# Ranking nanobody variants against an Aspergillus hydrolase family protein

The surface this nanobody covers is a patch of beta strands and nearby loops, including both ends of the target chain. It belongs to an alpha/beta hydrolase family protein from Aspergillus.

Target sequence: MPSHAGLFTAFTGCVLAIDNDNRLTLHPKDHQPGLRDKLRANGEFWLCRDDGLIGKFGIPDKVVFLYDNQEYNIWIETRGFSDGALEYGLIPIIPGGDYSNSFLAVNDQTGRLEIVKQWRQEAKFRCVE

Starting nanobody: EVQLVESGGGLVQPGGSLRLSCAASGFTSSSATLSWVRQAPGKGLEWIGEIDSGGSTKYNPSLKSLVTISRDNSKNTLYLQMNSLRAEDTATYYCTASIDGRTGDKPISLYWGQGTTVTVSS

Co-folded model of the target and the binder:
């Protein structure tokens, strides 16, 4: 997969972003002060920060998702195309751990990211420039 | 081993035409959805279109008048015909494959070629 960056959006239109601690969050489309919403799908299939410091000076480039007191990095699967856009599945992986059949998804009742075990609409993301 | 190899890229003048090829191996192309995607320098990915296992095509609406996707199953090869090329069509062009055989619980990732570069310049 070629390296590329943009806004990673859920089916709801909400946008993935990172805070100052490189923690992944989900927000409404509107710009949120103090958050960076341009992220990178790198050539090695990781969701990364895109601020020009990728891998430099010991600064981590992979985003970190904290869920249930466990940290994850996010593996990117390109799942095909829907409505003319590339469709992404985002797979939480414990650092140093194995690929699992789990996905980031939007809980449409709370608006928060969760981990689910079924591929479904709530787990589908797109990347917009 | 699944492999996709694009070819036919190069330098072309504005208004010109070009046909790209994608040679597939390690799977039967008639059991897959095959797609073309491009990336202009410094830009994101843009879907061009696809041809499904049944031979039906779909196109990006903004490109549909400029491109034609076809497949030759006897050669396991996907084609992209591009016409009336413009400078903004300068990009690396990738073929992708989604191979039929998905089970309900497992995600299916696309296979990607290495790309072929098209430069449209006077």
């Amino acid at each position: 997969m070629p390296s590329h960056a943009g806004l990673f959006t859920a089916f709801t239109g909400c946008v993935l972003a990172i805070d100052n601690d490189n923690r992944l969050t989900l927000h409404p489309k509107d710009h949120q002060p103090g958050l960076r919403d341009k992220l990178r799908a790198n050539g090695e299939f990781w969701l990364c920060r895109d601020d020009g410091l990728i891998g430099k000076f010991g600064i981590p480039d992979k985003v970190v998702f904290l869920y249930d007191n466990q940290e994850y990095n996010i593996w990117i699967e390109t799942r095909g195309f829907s409505d003319g856009a590339l469709e992404y599945g985002l797979i939480p992986i414990i650092p140093g751990g194995d690929y699992s059949n789990s996905f980031l998804a939007v809980n449409d009742q709370t608006g928060r990211l969760e981990i689910v075990k079924q591929w479904r609409q709530e787990a589908k993301f797109r990347c917009v420039e | 081993e699944v492999q996709l190899v694009e070819s036919g890229g190069g330098l072309v003048q504005p208004g010109g035409s070009l046909r790209l090829s994608c040679a597939a191996s390690g799977f039967t192309s008639s059991s897959a959805t095959l797609s073309w995607v491009r990336q202009a320098p410094g830009k994101g990915l843009e879907w061009i279109g696809e041809i499904d296992s049944g031979g039906s095509t779909k196109y990006n609406p903004s490109l549909k008048s400029l491109v034609t996707i076809s497949r030759d199953n006897s050669k396991n090869t996907l084609y992209l015909q591009m016409n009336s090329l413009r400078a903004e069509d300068t990009a690396t062009y990738y073929c992708t494959a989604s191979i039929d055989g998905r089970t309900g619980d497992k995600p299916i990732s696309l296979y990607w070629g290495q790309g072929t570069t098209v430069t449209v310049s006077s």

All structures and binding outcomes here are computed, not measured. Residues are numbered sequentially along each chain, without an antibody numbering scheme.

At the start, the binder's framework residues Val37 and Trp47 rest against target Phe81, while its Leu45, Tyr94 and Trp112 gather around target Pro2. Its CDR3 loop runs along the target strand from Glu77 to Phe81. Each design is made from, and compared with, the reference: the best design so far, initially the starting nanobody.

## 1. S35K

Would S35K, in CDR1, make the binder better?

Result: Probably not; it looks far worse. Binder Ser35 grazes target Phe81, and with lysine no reliable pose emerges. A long, charged side chain may fit poorly beside that aromatic ring.

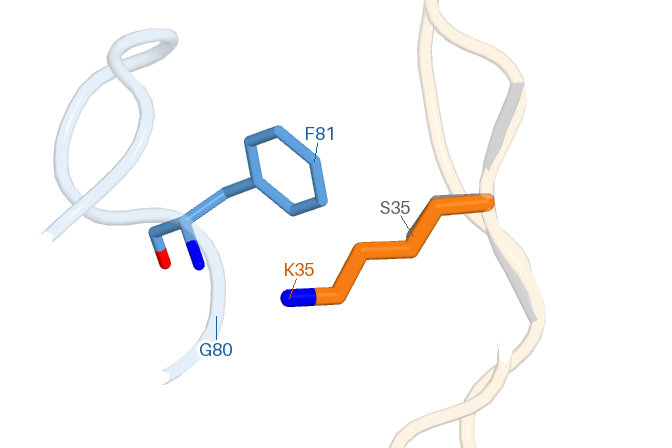
S35K near target Gly80 and Phe81, with the old side chain gray, the new one orange and target residues blue. In every panel, a dashed line is a polar contact in that particular model; some don't hold up in repeat predictions, and the text doesn't count them.

## 2. T103E

Would T103E, in CDR3, give a stronger or a weaker candidate for binding?

Result: Neither; it is predicted to be about equivalent. Neither threonine nor glutamate keeps a steady hold on the target here. Binder Lys106 gains a hydrogen bond to target Tyr99, without evident benefit.

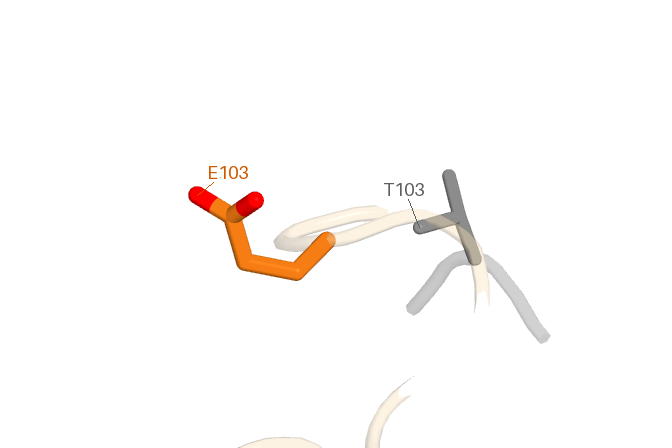
T103E, with no target residue close enough to draw.

## 3. D105M

Compared with the reference, does the CDR3 edit D105M improve binding?

Result: No, predicted binding is on a par. Aspartate skims target Gln118, whereas methionine skims target Asn101 in a shifted pose. Binder Leu45 and Trp47 gain packing on target Leu86, and binder Trp112 on target Phe45. These gains may offset the losses: binder Val37 leaves target Phe81, binder Ser109 leaves target Glu77, and binder Leu110 loses its backbone hydrogen bond with target Thr78.

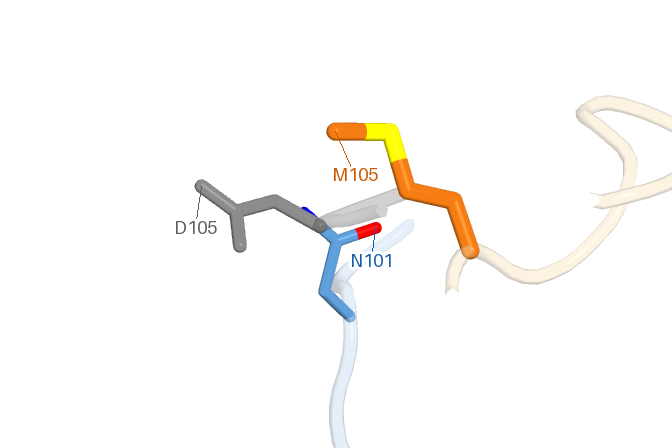
D105M near target Asn101.

## 4. E50R/S109N

Is E50R/S109N, which changes CDR2 and CDR3, a better binder than the reference?

Result: No, they are modelled as about level. Arginine gives up binder Glu50's faint contact with target Phe81. Binder Ser109 sits against target Glu77, but asparagine only brushes it and target Tyr99. Binder Ile108 gains packing on target Arg79, while the backbone bond between binder Leu110 and target Thr78 disappears. The two edits' effects cannot be separated.

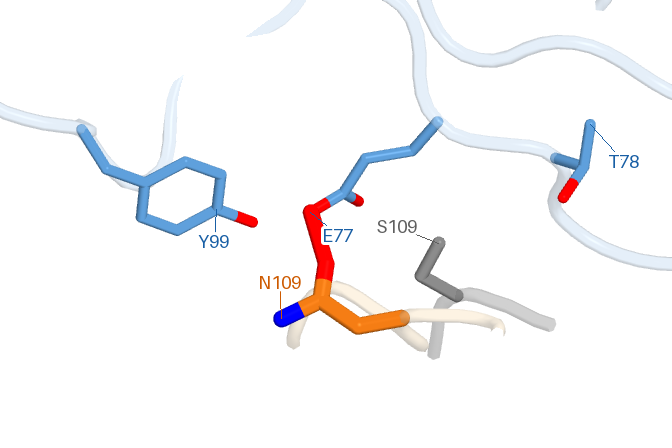
S109N near target Glu77, Thr78 and Tyr99.

## 5. L110Y

Would L110Y, in CDR3, make the binder better?

Result: Probably not; it looks unchanged. Leucine pairs its backbone with target Thr78 and lies against that residue, Gly80 and Phe81. Tyrosine keeps the Thr78 and Phe81 packing but loses the rest. New contacts, from binder Leu45 to target Leu86 and binder Trp112 to target Phe45, may compensate.

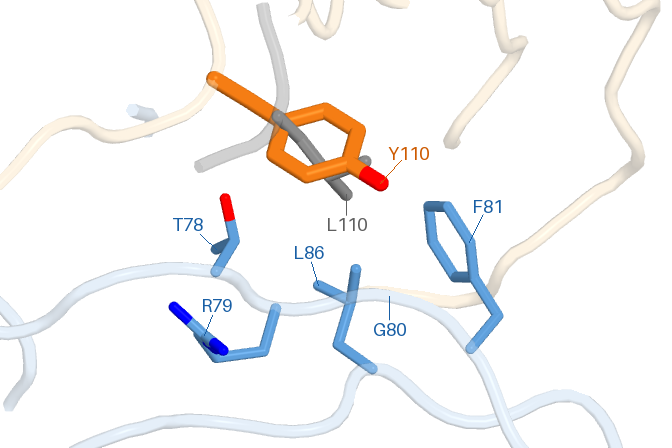
L110Y near target Thr78, Arg79, Gly80, Phe81 and Leu86.

## 6. I108Y

Would I108Y, in CDR3, be a stronger or a weaker candidate?

Result: Neither; the prediction is about the same. Tyrosine settles against target Arg79, which isoleucine only grazes, but binder Ser109 loses its packing on target Glu77. One contact seems to be traded for another.

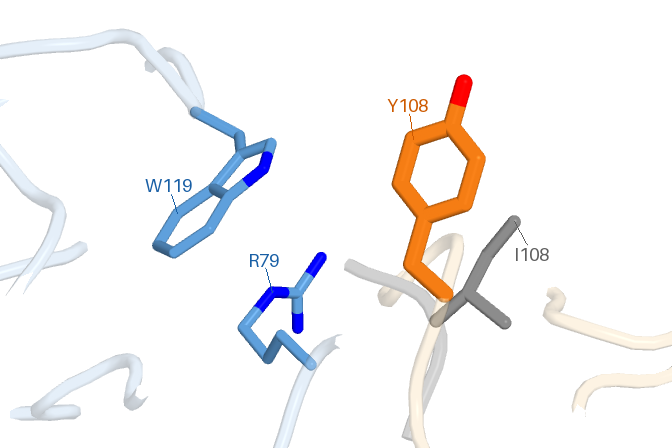
I108Y near target Arg79 and Trp119.

## 7. S109R

Does the CDR3 edit S109R improve binding over the reference?

Result: Yes, predicted binding improves. Arginine retains serine's packing on target Glu77 and adds a salt bridge with target Glu44. Its length and positive charge could both suit this acidic patch. S109R is carried forward into the new reference.

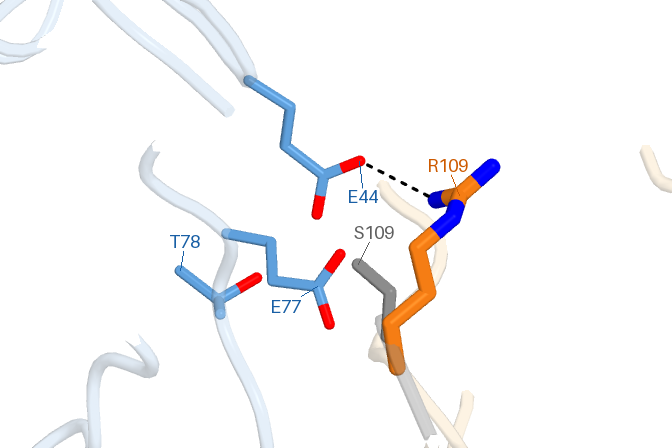
S109R near target Glu44, Glu77 and Thr78.

## 8. T96F/K106V

Is T96F/K106V, with both edits in CDR3, a better binder than the reference?

Result: No, it is predicted to be far poorer. Binder Thr96 lightly touches target Phe81, and binder Lys106 has no lasting contact. The edited binder cannot be placed with confidence. Phenylalanine may crowd the space beside Phe81, but either edit could be responsible.

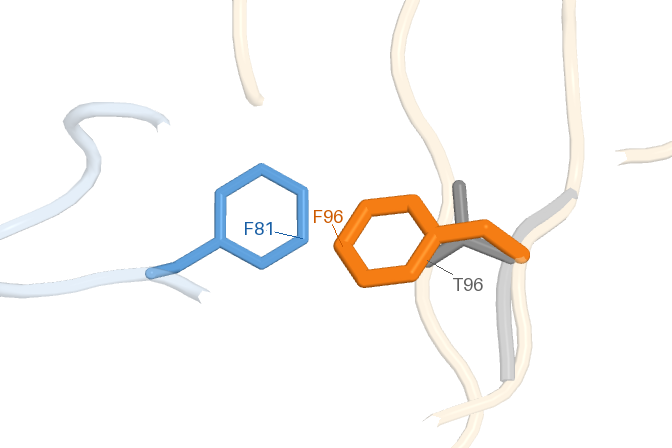
T96F near target Phe81.

## 9. S98R/I108P

Would S98R/I108P, both in CDR3, make the binder better?

Result: Probably, yes. Binder Ser98 has no steady contact, while arginine just reaches target Arg79 and Gly80. Proline, like isoleucine before it, only skims target Arg79. Such light contacts do not explain the gain. Proline might steady the loop, but neither edit can be credited alone. Both join S109R in the reference.

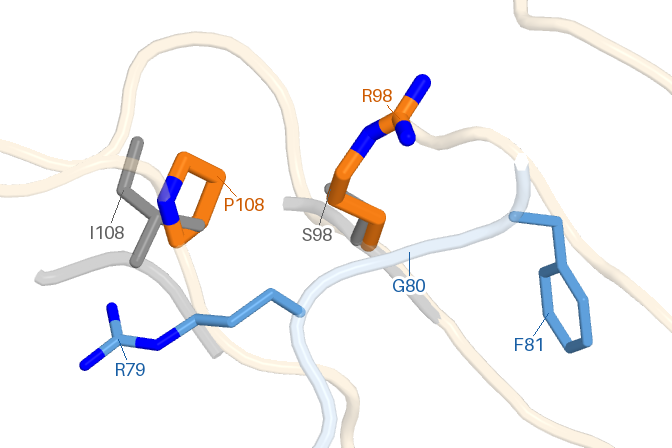
S98R/I108P near target Arg79, Gly80 and Phe81.

## 10. R109M

Would R109M, in CDR3, be a stronger or a weaker candidate?

Result: Stronger, by prediction. Methionine stays against target Glu77 but gives up the salt bridge with target Glu44. Binder Gln39 also loses packing on target Pro2, and binder Pro107 loses a backbone hydrogen bond to target Arg79. No new contact accounts for the improvement. Since both arginine and methionine outrank serine, a long side chain lying along Glu77 may matter more than charge. The reference now carries Arg98, Pro108 and Met109.

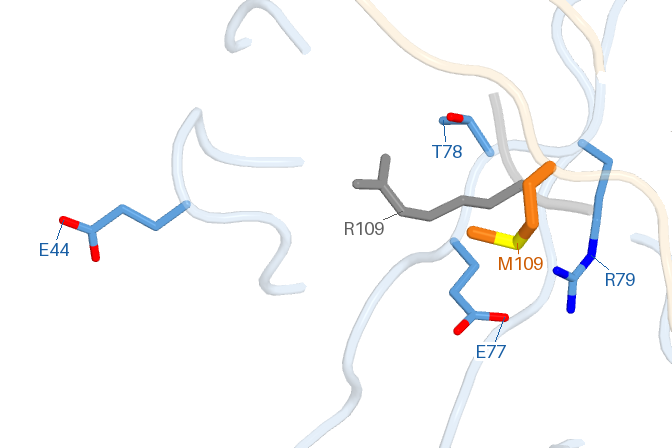
R109M near target Glu44, Glu77, Thr78 and Arg79.

## 11. L110P

Compared with the reference, does L110P, in CDR3, improve binding?

Result: No, predicted binding declines sharply. Leucine hydrogen-bonds through its backbone to target Thr78 and covers the strand from there to Phe81. Proline merely brushes target Phe45 and Thr78. The pose shifts, taking binder Val37 off target Phe81 and moving binder Pro107 from target Arg79 to Tyr99. Proline lacks a backbone NH, but tyrosine loses the backbone pairing harmlessly in design 5, so lost packing and a constrained backbone probably contribute.

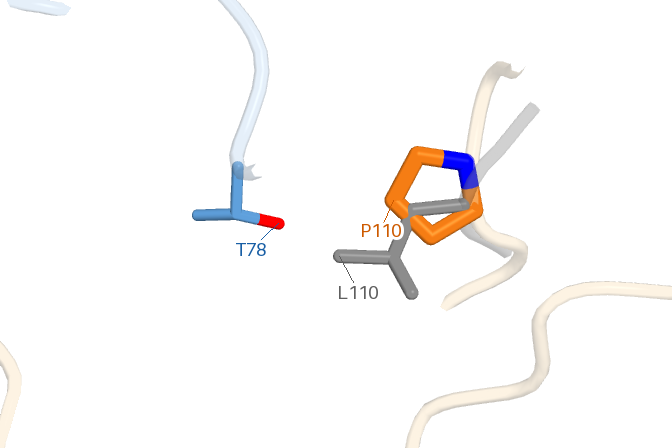
L110P near target Thr78.

## 12. P108E

Is the CDR3 variant P108E a better binder than the reference?

Result: No, it is modelled as much poorer. Both residues only graze target Thr78 and Arg79, so the contacts offer no explanation. Proline may hold a useful loop shape, or a negative charge may be unwelcome here.

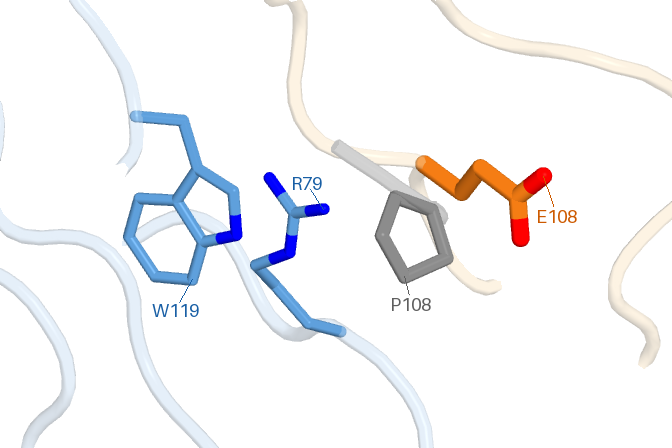
P108E near target Arg79 and Trp119.

## 13. M109N

Would M109N, in CDR3, make the binder better?

Result: Probably not; it looks far worse. Methionine's packing on target Glu77 vanishes, asparagine finds no steady partner, and binder Pro107 comes away from target Phe103. A short, polar side chain seems unable to fill methionine's place, consistent with asparagine showing no advantage over serine in design 4.

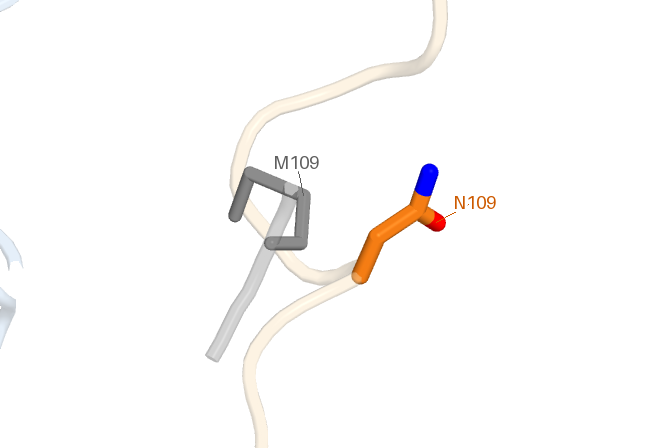
M109N, with no target residue near enough to draw.

## 14. P107L

Would P107L, in CDR3, be a stronger or a weaker candidate?

Result: Much weaker, by prediction. Proline nestles against target Arg79, Phe103 and Trp119, whereas leucine only skims target Tyr99. In the shifted pose, binder Leu45 gains target Leu86, but binder Leu110 loses its backbone pairing with target Thr78 and its packing on Gly80 and Phe81. The compact ring probably both fits its aromatic neighbours and aligns the loop.

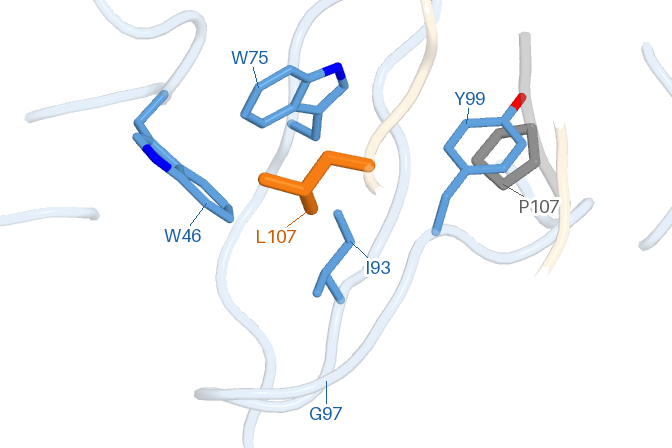
P107L with target Trp46, Trp75, Ile93, Gly97 and Tyr99.

## 15. P108H/L110W

Does the CDR3 pair P108H/L110W improve binding over the reference?

Result: No, computed binding falls steeply. Histidine hydrogen-bonds to target Arg79, which proline only grazes. Tryptophan bonds to and rests on target Thr78, but lacks leucine's packing from Arg79 to Phe81. Binder Pro107 moves from target Arg79 to Glu77 and Tyr99, binder Met109 leaves target Glu77, and binder Trp112 loses its hydrogen bond to target Thr78. Either edit, or both, may disturb the loop's fit.

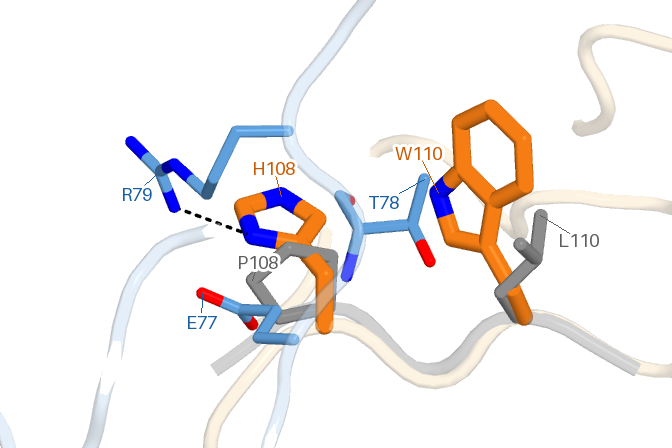
P108H/L110W near target Glu77, Thr78 and Arg79.

## 16. S35N

Is the CDR1 variant S35N a better binder than the reference?

Result: No, it is expected to be far poorer. Asparagine presses against target Phe81, which serine scarcely reaches, so more contact is not necessarily better. Together with S35K, this suggests that larger polar side chains are poorly accommodated beside the ring.

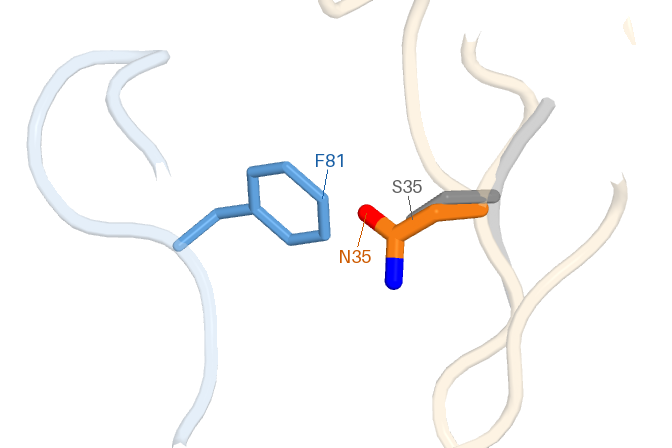
S35N near target Phe81.

## 17. R98W

Would R98W, in CDR3, make the binder better?

Result: Probably not; it looks much worse. Arginine lightly touches target Arg79 and Gly80, while tryptophan lies against Arg79. Binder Pro107 meanwhile exchanges target Arg79 and Phe103 for Tyr99. The bulky ring may win its contact at the expense of proline's more useful ones.

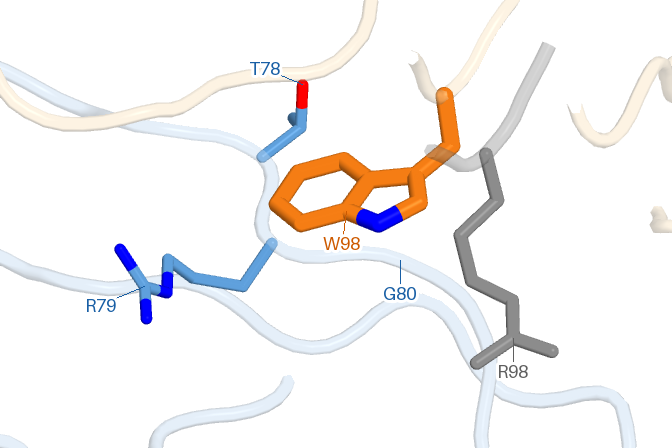
R98W near target Thr78, Arg79 and Gly80.

## 18. G101R/M109K

Would G101R/M109K, both in CDR3, be a stronger or a weaker candidate?

Result: Probably weaker, though the prediction leaves some doubt. Binder position 101 has no steady contact either way. Lysine swaps methionine's packing on target Glu77 for a salt bridge with target Glu44, and binder Pro107 gains a backbone hydrogen bond to target Arg79. This fits a preference for packing over charge, although replacing glycine could also affect the loop.

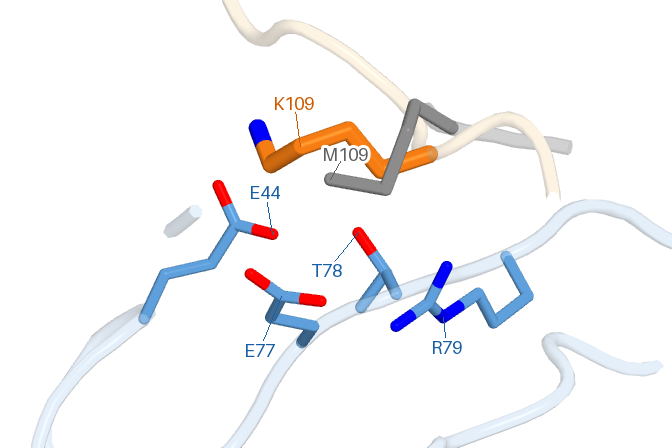
M109K near target Glu44, Glu77, Thr78 and Arg79.

## What this target wants from a binder

The best overall is design 10, which carries S98R/I108P/S109M relative to the start. It ranks far above the starting nanobody, and its interface is predicted with confidence.

Final sequence: EVQLVESGGGLVQPGGSLRLSCAASGFTSSSATLSWVRQAPGKGLEWIGEIDSGGSTKYNPSLKSLVTISRDNSKNTLYLQMNSLRAEDTATYYCTARIDGRTGDKPPMLYWGQGTTVTVSS

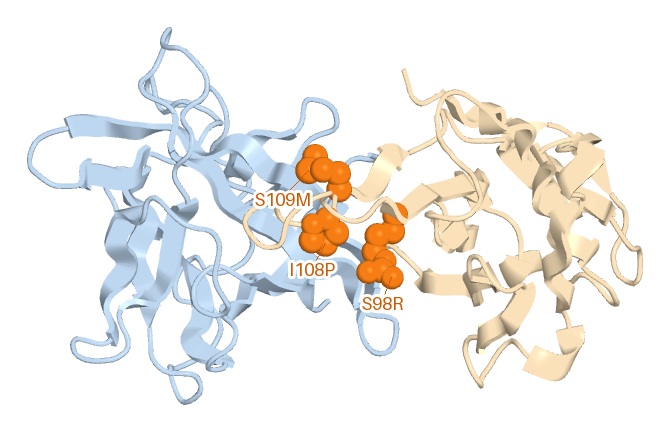
The final complex, with the target pale blue, the binder pale orange and the side chains changed by S98R/I108P/S109M as orange spheres.

The predictions favor a largely nonpolar CDR3 segment fitted along the target strand from Glu77 to Phe81. On the binder, that means a compact proline at 107 against target Arg79, Phe103 and Trp119, and a long, uncharged methionine at 109 against target Glu77. Leucine at binder position 110 supplies both packing and backbone pairing with target Thr78, though tyrosine is tolerated in the starting background. Binder Arg98 and Pro108 are favored over the replacements tried, despite little direct contact.

The framework supplies the rest of the modelled interface, although no edit tests these positions. Binder Val37 and Trp47 offer hydrophobic surface to target Phe81, and binder Leu45, Tyr94 and Trp112 cover the target's N-terminus. Binder Gln39 and Gly44 hydrogen-bond to target Ser3 and Glu129, respectively.

The predictions favor keeping binder position 35 small, and avoiding tryptophan at 98, leucine at 107, glutamate at 108, a short polar residue at 109 and proline at 110. They give little reward to a new salt bridge or hydrogen bond that comes at the cost of packing along the target strand.